The target is the DUF7344 domain-containing protein from Halosimplex.

Target sequence: MTVDDEDELDTAFELLADRRRRAVVEFLRAAPRGALELPALVDAVATECEADPDALASSLHHRHLPKLDDAGVVEFDREEGVVSYDSHPLVERCLDVAQSYRSDQWMHRSSKSD

Starting nanobody, numbered sequentially along the chain: DVQLQESGGGLVQAGGSLRLSCAASGSSIEDGFWGWWRQAPGKEREFVARIIGKSLIKLADSVKGRFTISIDSAENTLALQMNRLKPEDTAVYYCFAAVYSRYWGQGTQVTVSS

Folding the sequences together gives this model.
């Protein structure tokens, strides 16, 4: 693994260290065409994160979506108000692990040996 | 285009139960995220429950342990089972979907008497 590979890992983990950014990618992946209009995305993320929708809309528009867009994980079309998922293998692998962890917690509770 | 039709609302005594149903057309209920919001007189609309796919369920704290959300893939319907109802649950209940855009049902009135 090279230094550039370690930087990509650091970027992916930093992108995914926030519940709101994880939820954005998860909901876009669940959408049939990989895209949501911004109001629909805000509502989904707000319910997931138990956040005020107006405050969340501001932070998504000005901080989280630009960060995901700059990293090539989503495309944020500001004129049409549409966010679409742009496949990202490393981010997908990280999210698959996180989703598997949540499924195990949901179905089995954390009762196994720790 | 997704269309949503709620049913099952009505008047019930405190402590009673109701089951709301939402028939969906224009998209598979297994795709995207689906849920229930409610709006009481003089209040803002608030989140009640949502489901992603057939298994990723979230409920508002105020209804945990009393309400259950589910889908019937064969009938393409979303359900909300409401038990141990309280006067505070009195509201218009709306079915919601985020598939590409927001889609809202017309709402069904639930009234819980003391």
């Amino acid at each position: 693994m090279t230094v550039d590979d370690e930087d990509e890992l650091d970027t992916a983990f930093e992108l995914l260290a926030d519940r709101r950014r994880r939820a954005v990618v998860e909901f876009l992946r669940a959408a049939p065409r990989g895209a949501l209009e911004l109001p629909a995305l805000v509502d989904a993320v707000a319910t997931e994160c138990e956040a005020d929708p107006d405050a969340l809309a501001s932070s998504l528009h000005h901080r989280h979506l630009p960060k995901l867009d700059d990293a090539g994980v989503v495309e944020f079309d500001r004129e049409e108000g549409v966010v679409s998922y742009d496949s990202h293998p490393l981010v997908e692998r990280c999210l698959d692990v996180a989703q598997s962890y949540r499924s195990d917690q949901w179905m089995h509770r954390s009762s196994k040996s720790d | 285009d997704v269309q949503l039709q709620e049913s099952g609302g009505g008047l019930v005594q405190a402590g009673g139960s109701l089951r709301l149903s939402c028939a969906a057309s224009g998209s598979s209920i297994e795709d995207g995220f689906w849920g229930w919001w409610r709006q009481a007189p003089g209040k803002e609309r608030e989140f009640v429950a949502r489901i992603i796919g057939k298994s990723l369920i979230k409920l508002a704290d105020s209804v945990k342990g009393r309400f259950t959300i589910s889908i019937d893939s064969a009938e393409n319907t979303l359900a909300l089972q409401m038990n141990r109802l309280k006067p505070e649950d009195t509201a218009v209940y709306y079915c919601f979907a985020a598939v590409y855009s927001r889609y809202w049902g017309q709402g069904t009135q639930v009234t819980v008497s003391s």

All structures and effects described here are computed predictions, and none has been confirmed by experiment.

## Variant 1: K58Y

The edit K58Y, in the binder's CDR2, gives a far poorer predicted binder, so the starting design remains the incumbent. K58 lies near the like charge of target R19, but it also donates a hydrogen bond to the backbone of target E48. Tyrosine removes the charge, yet the binder can no longer be placed reliably. The lysine's bond may be worth more than the repulsion costs.

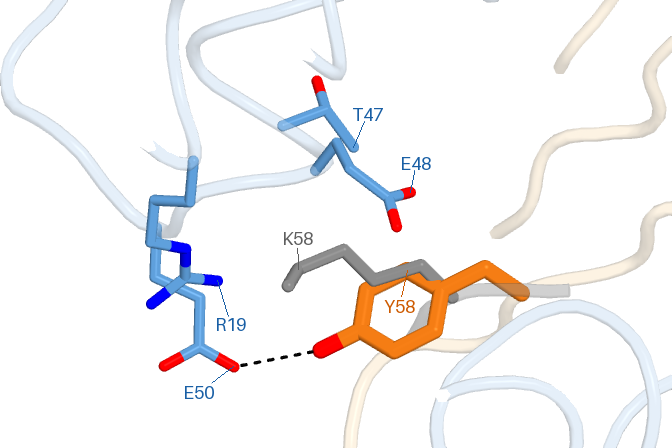
K58Y is shown with target R19, T47, E48 and E50, with the old side chain in gray, the new one in orange and the target residues in blue. In every panel, a dashed line is a polar contact in that particular model; some don't hold up in repeat predictions, and the text doesn't count them.

## Variant 2: D31E

With D31E in CDR1, the variant comes out ahead in the prediction and becomes the incumbent. Aspartate and glutamate both rest against P32, in a target loop. An extra methylene could let the side chain meet the proline ring while keeping its carboxylate in water, although the unchanged contact does not itself explain the gain.

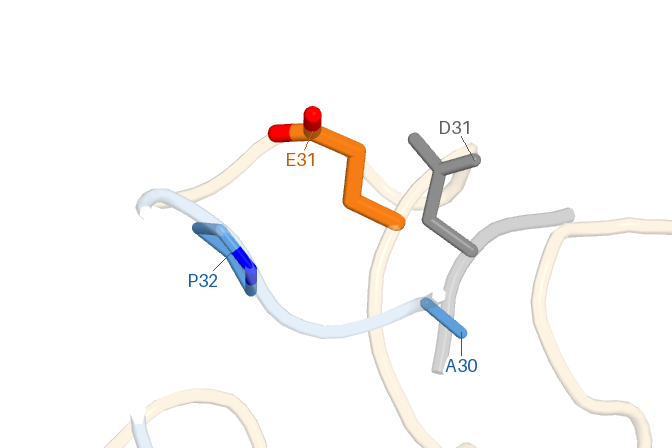
D31E is shown beside target A30 and P32.

## Variant 3: I52W and Y100S

Pairing I52W in CDR2 with Y100S in CDR3 brings a large predicted loss. In the incumbent, I52 lies against target F27, while Y100 covers target A35, E37 and V82 and shares a backbone hydrogen bond with E37. The variant has no dependable binding geometry. Tryptophan may crowd the first site and serine may leave the second bare, but their effects cannot be separated.

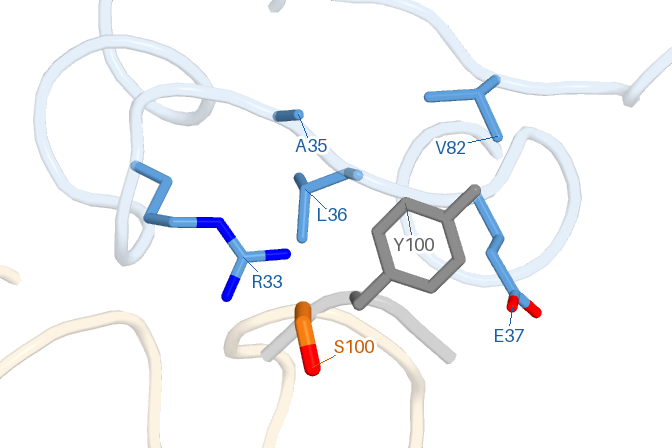
Y100S is shown with target R33, A35, L36, E37 and V82.

## Variant 4: A98V

For A98V in CDR3, the predicted effect is strongly negative. Alanine touches target A40, and valine keeps that contact while also reaching target L36. An added contact is thus no guarantee of a better fit. Valine branches close to the backbone, and it may be too wide for this space between a target strand and helix.

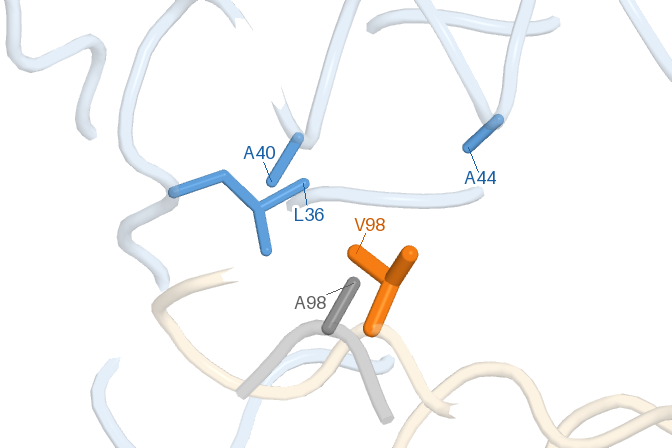
A98V is shown among target L36, A40 and A44.

## Variant 5: E31Q, S101H and R102D

The variant carrying E31Q in CDR1 with S101H and R102D in CDR3 falls far behind in the prediction. Before the edits, E31 meets target P32, S101 hydrogen-bonds to target E37, and R102 lies along target P39 and A40 while forming a salt bridge with D43. Afterward, the binder's placement is uncertain. Charge reversal is a plausible contributor, since an aspartate at 102 would face the acidic D43, but the other edits may also matter.

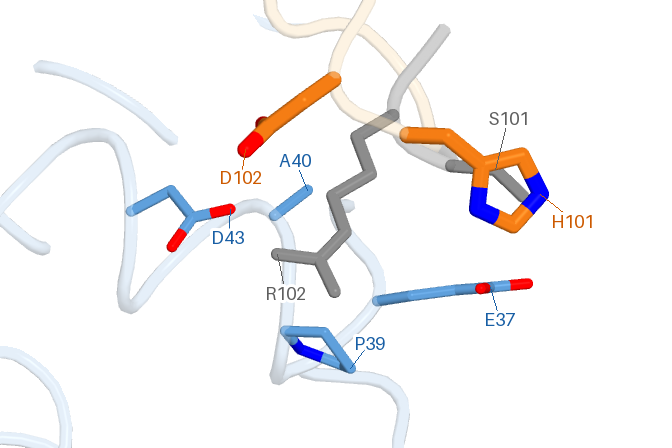
R102D and S101H are shown with target E37, P39, A40 and D43.

## Variant 6: E31G and Y100L

Together, E31G and Y100L make a poorer predicted binder. Glycine at 31 only grazes target A30 and P32, where glutamate sits against the proline. Leucine at 100 preserves the backbone bond to target E37 and the contacts with A35 and E37, and it gains L36 but loses V82. Thinner packing in CDR1, the shorter reach of leucine, or both could account for the loss.

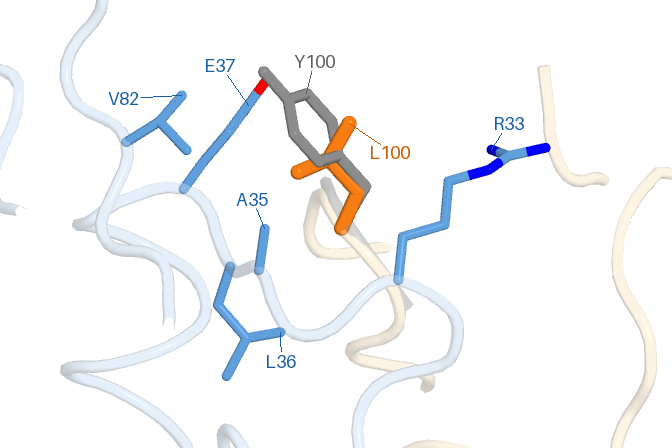
Y100L is shown against target R33, A35, L36, E37 and V82.

## Variant 7: G32F and R102F

A large predicted loss follows G32F in CDR1 and R102F in CDR3. The incumbent's G32 comes close enough to target A30 for their backbones to hydrogen-bond, and its R102 pairs with target D43. No convincing complex emerges for the variant. A phenyl ring could obstruct the close approach at 32, and at 102 it offers the carboxylate no hydrogen bond donor.

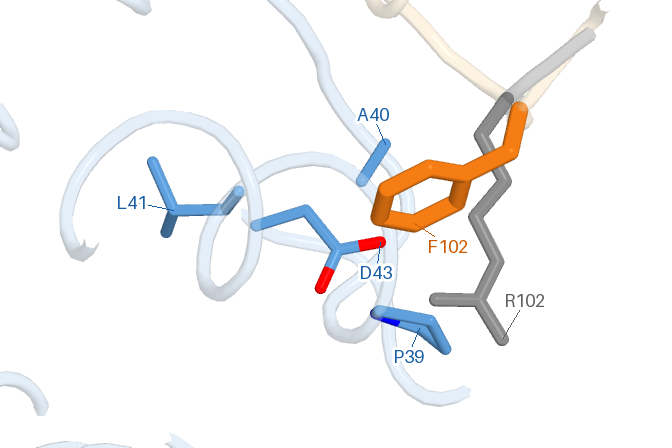
R102F is shown near target P39, A40, L41 and D43, with the variant superimposed on the incumbent's pose.

## Variant 8: G32K, L56I and Y100D

G32K, L56I and Y100D alter one residue in each CDR, and the predicted effect is sharply negative. The original G32 bonds to the backbone of target A30, L56 just brushes target E26 and Q99, and Y100 spans target A35, E37 and V82. The new arrangement is too uncertain for contacts to be assigned. Y100D is a reasonable suspect, because it replaces a broad ring with a small acid beside the acidic E37, though it is not tested alone.

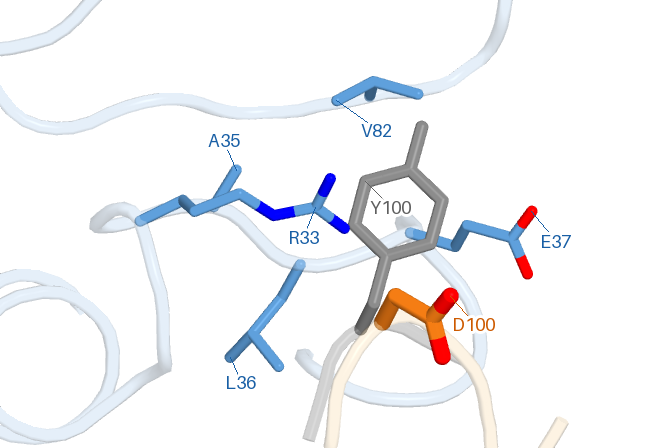
Y100D is shown with target R33, A35, L36, E37 and V82, with the variant overlaid on the incumbent's pose.

## Variant 9: K58N

On its own, K58N puts the design far behind in the prediction. In the current incumbent, K58 hydrogen-bonds to the backbone of target T47, whereas the asparagine variant finds no well-defined position. Asparagine can donate hydrogen bonds, but it is short and neutral. Taken with K58Y, this suggests that the site depends on lysine's flexible reach, its charge, or both.

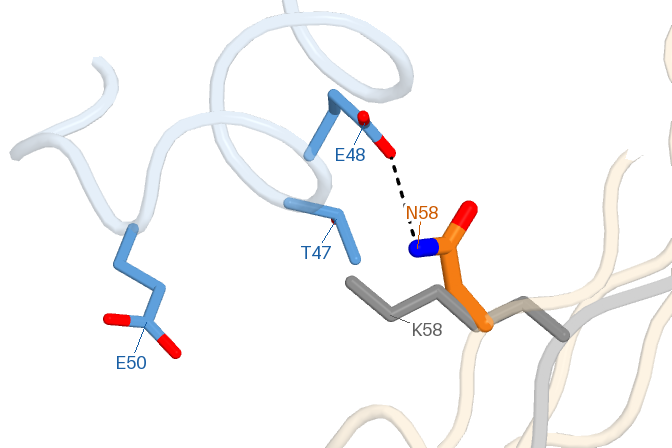
K58N is shown beside target T47, E48 and E50.

## Variant 10: F33L and R102S

F33L in CDR1 and R102S in CDR3 yield a better predicted binder, and both join D31E in the new incumbent. Leucine retains phenylalanine's contacts with target F27 and A44 but gives up T47, which binder R50 now touches. Serine stays against target A40, loses P39, and replaces the salt bridge to D43 with a hydrogen bond. Elsewhere, binder L56 settles onto target Q99, and binder A98 parts from target A40.

The salt bridge is therefore dispensable in this setting, where a small neutral donor appears to suffice. Two smaller side chains may let the surfaces fit more comfortably, but neither edit can be credited alone.

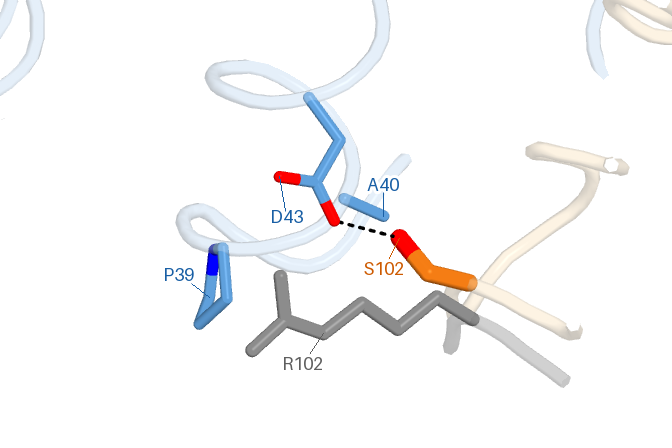
R102S is shown with target P39, A40 and D43.

## Variant 11: Y100W and S102K

The CDR3 edits Y100W and S102K produce a large predicted loss. Tryptophan keeps tyrosine's contacts and adds a hydrogen bond to target E37. Lysine lies along target P39, A40 and D43, exchanging serine's hydrogen bond for a salt bridge to D43. These contacts look favorable and do not explain the result, although the added bulk could carry a cost they do not reveal.

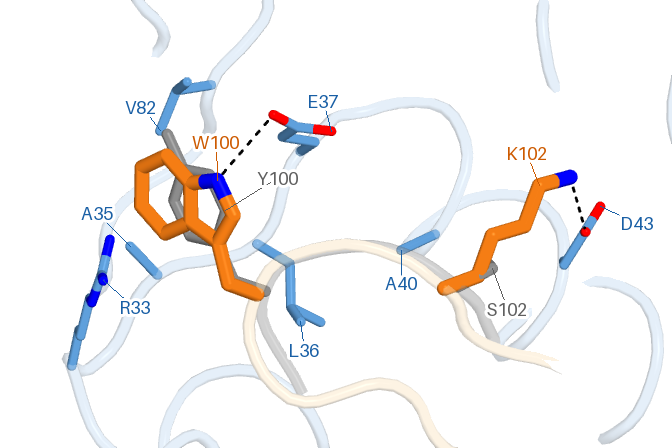
Y100W and S102K are shown with target R33, A35, L36, E37, A40, D43 and V82.

## Variant 12: S27T, K58E and Y100A

With S27T in CDR1, K58E in CDR2 and Y100A in CDR3, the variant is a much poorer predicted binder. Position 27 loses its faint contact with target P32. Glutamate at 58 cannot donate lysine's hydrogen bonds to the backbone of target T47 and E48, and it makes no lasting contact even with the oppositely charged R19. Alanine at 100 keeps the backbone bond to target E37 but none of the ring's packing. The losses at 58 and 100 seem the likeliest causes.

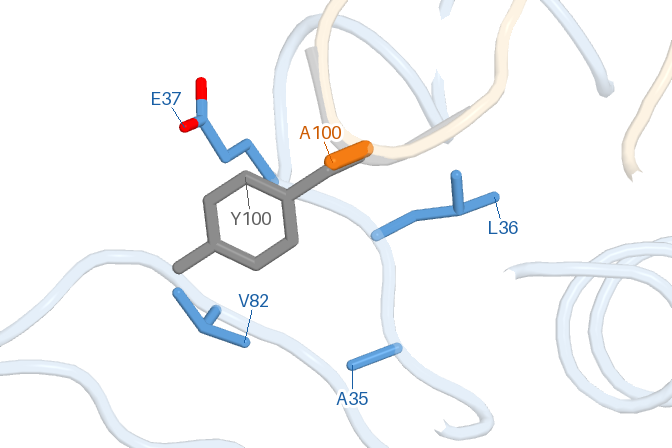
Y100A is shown near target A35, L36, E37 and V82.

## Variant 13: I29V

I29V in CDR1 leaves the prediction essentially level, and the incumbent stays. Neither isoleucine nor valine holds a persistent contact with the target, which may be why removing a methyl group matters so little. Binder S102 gains a packing contact with target D43, without evident benefit.

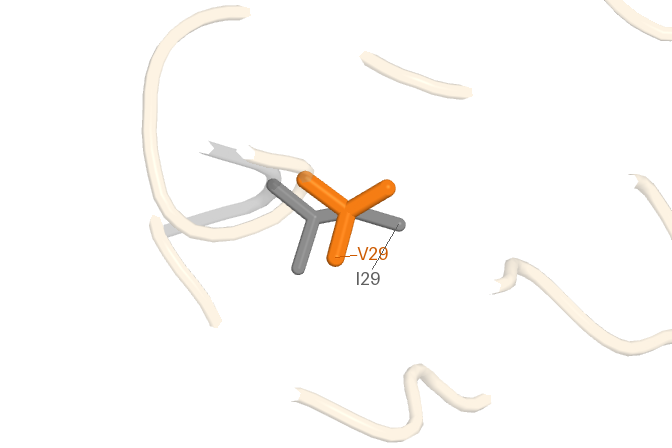
I29V is shown with no target residue near enough to be drawn.

## Variant 14: G32N and L56V

The predicted effect of G32N in CDR1 with L56V in CDR2 is strongly negative. The backbone bond from binder G32 to target A30 disappears, as does the contact between binder L56 and target Q99, and neither new residue engages the target consistently. Asparagine may be too large for the close approach at 32, or valine too short at 56.

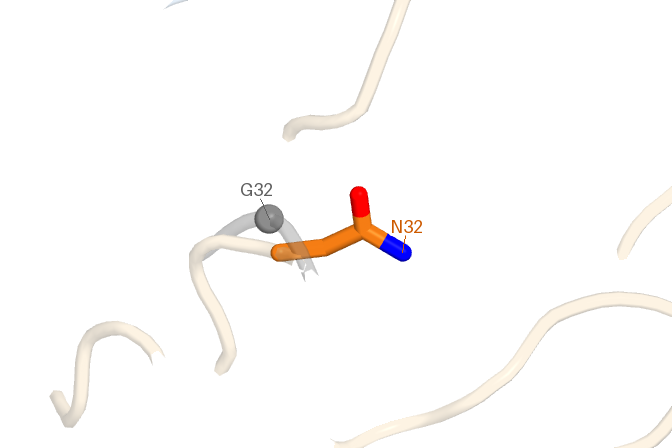
G32N is shown with the old binder superimposed on the new pose and no target residue close enough to be drawn.

## Variant 15: G32A and Y100F

G32A in CDR1 and Y100F in CDR3 come out about even with the incumbent in the prediction and are not carried forward. Alanine preserves the backbone bond to target A30. Phenylalanine keeps tyrosine's packing and its backbone bond to target E37 while adding L36, and binder W37 gains target A46. Unless the two edits offset each other, position 32 tolerates a methyl group, and the ring at 100 matters more than its hydroxyl.

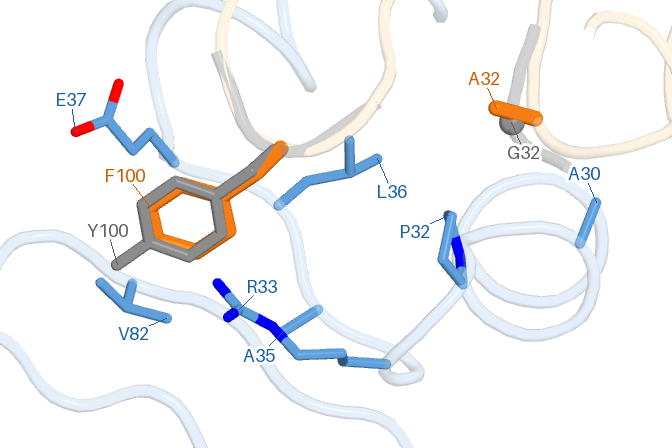
Y100F and G32A are shown with target A30, P32, R33, A35, L36, E37 and V82.

## Variant 16: I29V, I52L and K54G

Combining I29V in CDR1 with I52L and K54G in CDR2 gives a predicted gain, and the variant becomes the incumbent. Where isoleucine at 52 meets only target F27, leucine spreads across E26, F27 and A30 on the same helix. Positions 29 and 54 have no stable target contact before or after. Binder W37, Y100 and S102 also gain packing against target A46, R33 and D43, respectively.

Leucine branches farther from the backbone than isoleucine and may follow this helical surface better. Since I29V alone changes little, I52L is an attractive explanation, but an effect of K54G on loop shape or charge cannot be excluded.

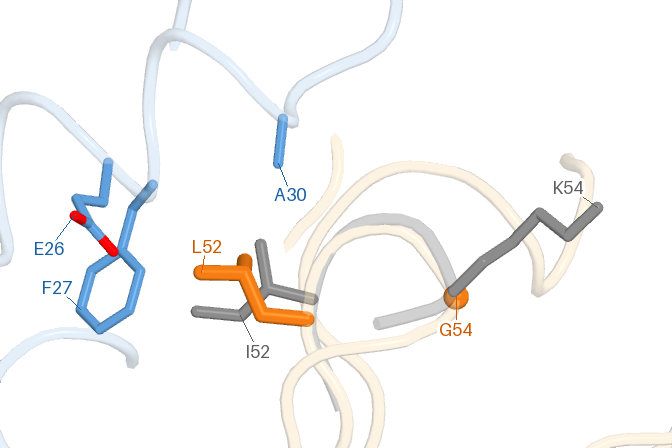
I52L and K54G are shown with target E26, F27 and A30.

## Variant 17: L52F, S101D and S102A

L52F in CDR2, with S101D and S102A in CDR3, leaves the variant far behind in the prediction. The incumbent's L52 fits against target E26, F27 and A30, while S101 and S102 hydrogen-bond to target E37 and D43. The variant cannot be positioned with confidence. Phenylalanine may crowd the helix, aspartate would face a like charge, and alanine lacks a hydroxyl, so any of the three could contribute.

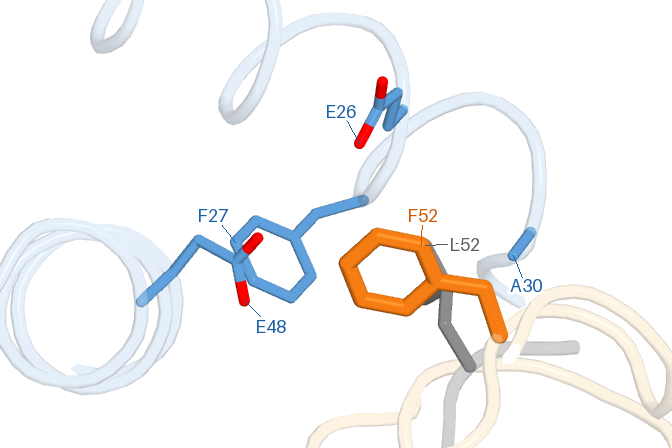
L52F is shown beside target E26, F27, A30 and E48.

## The resulting design

Variant 16 is the best design overall. It carries I29V, D31E, F33L, I52L, K54G and R102S, has a confidently modelled interface, and is a far better predicted binder than the starting nanobody.

Final sequence: DVQLQESGGGLVQAGGSLRLSCAASGSSVEEGLWGWWRQAPGKEREFVARILGGSLIKLADSVKGRFTISIDSAENTLALQMNRLKPEDTAVYYCFAAVYSSYWGQGTQVTVSS

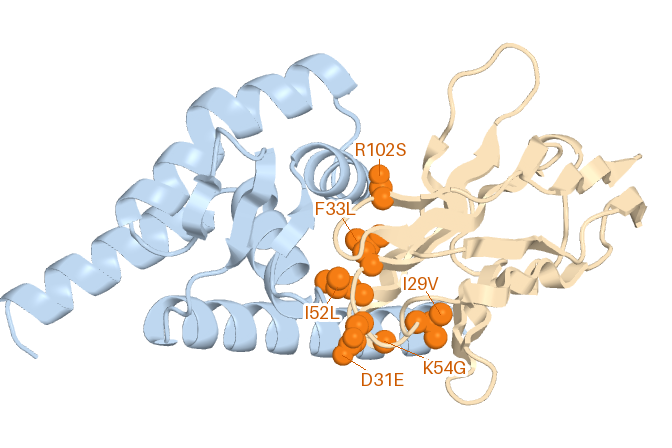
The whole final complex is shown with the target in pale blue, the binder in pale orange and the side chains that differ from the start as orange spheres.

## What the target asks of a binder

Against the helical surface formed by target F27, A30 and A44, the predictions favor medium-sized aliphatic side chains, with leucine at binder positions 33 and 52. Nearby, glutamate is preferred to aspartate at binder position 31, against target P32. Glycine or alanine at binder position 32 preserves the backbone bond to target A30.

Around target T47 and E48, the favored design keeps K58 as a long, positively charged hydrogen bond donor, despite its nearness to target R19. Binder R50 forms a salt bridge with E48, and framework residues W37 and F47 lie against T47, although no edit tests these three.

In CDR3, the predictions favor tyrosine or phenylalanine at 100 to cover target A35, E37 and V82, and alanine over valine at 98. Serines at binder positions 101 and 102 supply small hydrogen bond donors to target E37 and D43.

The clearest edits to avoid, each tested alone, are K58Y, K58N and A98V. Combined edits also argue, less directly, against residues larger than alanine at binder position 32, aromatics at 52, tryptophan or nonaromatic residues at 100, and acids at 101 or 102. Overall, the predictions favor side chains matched in size to their sites over extra bulk, even where that bulk adds contacts.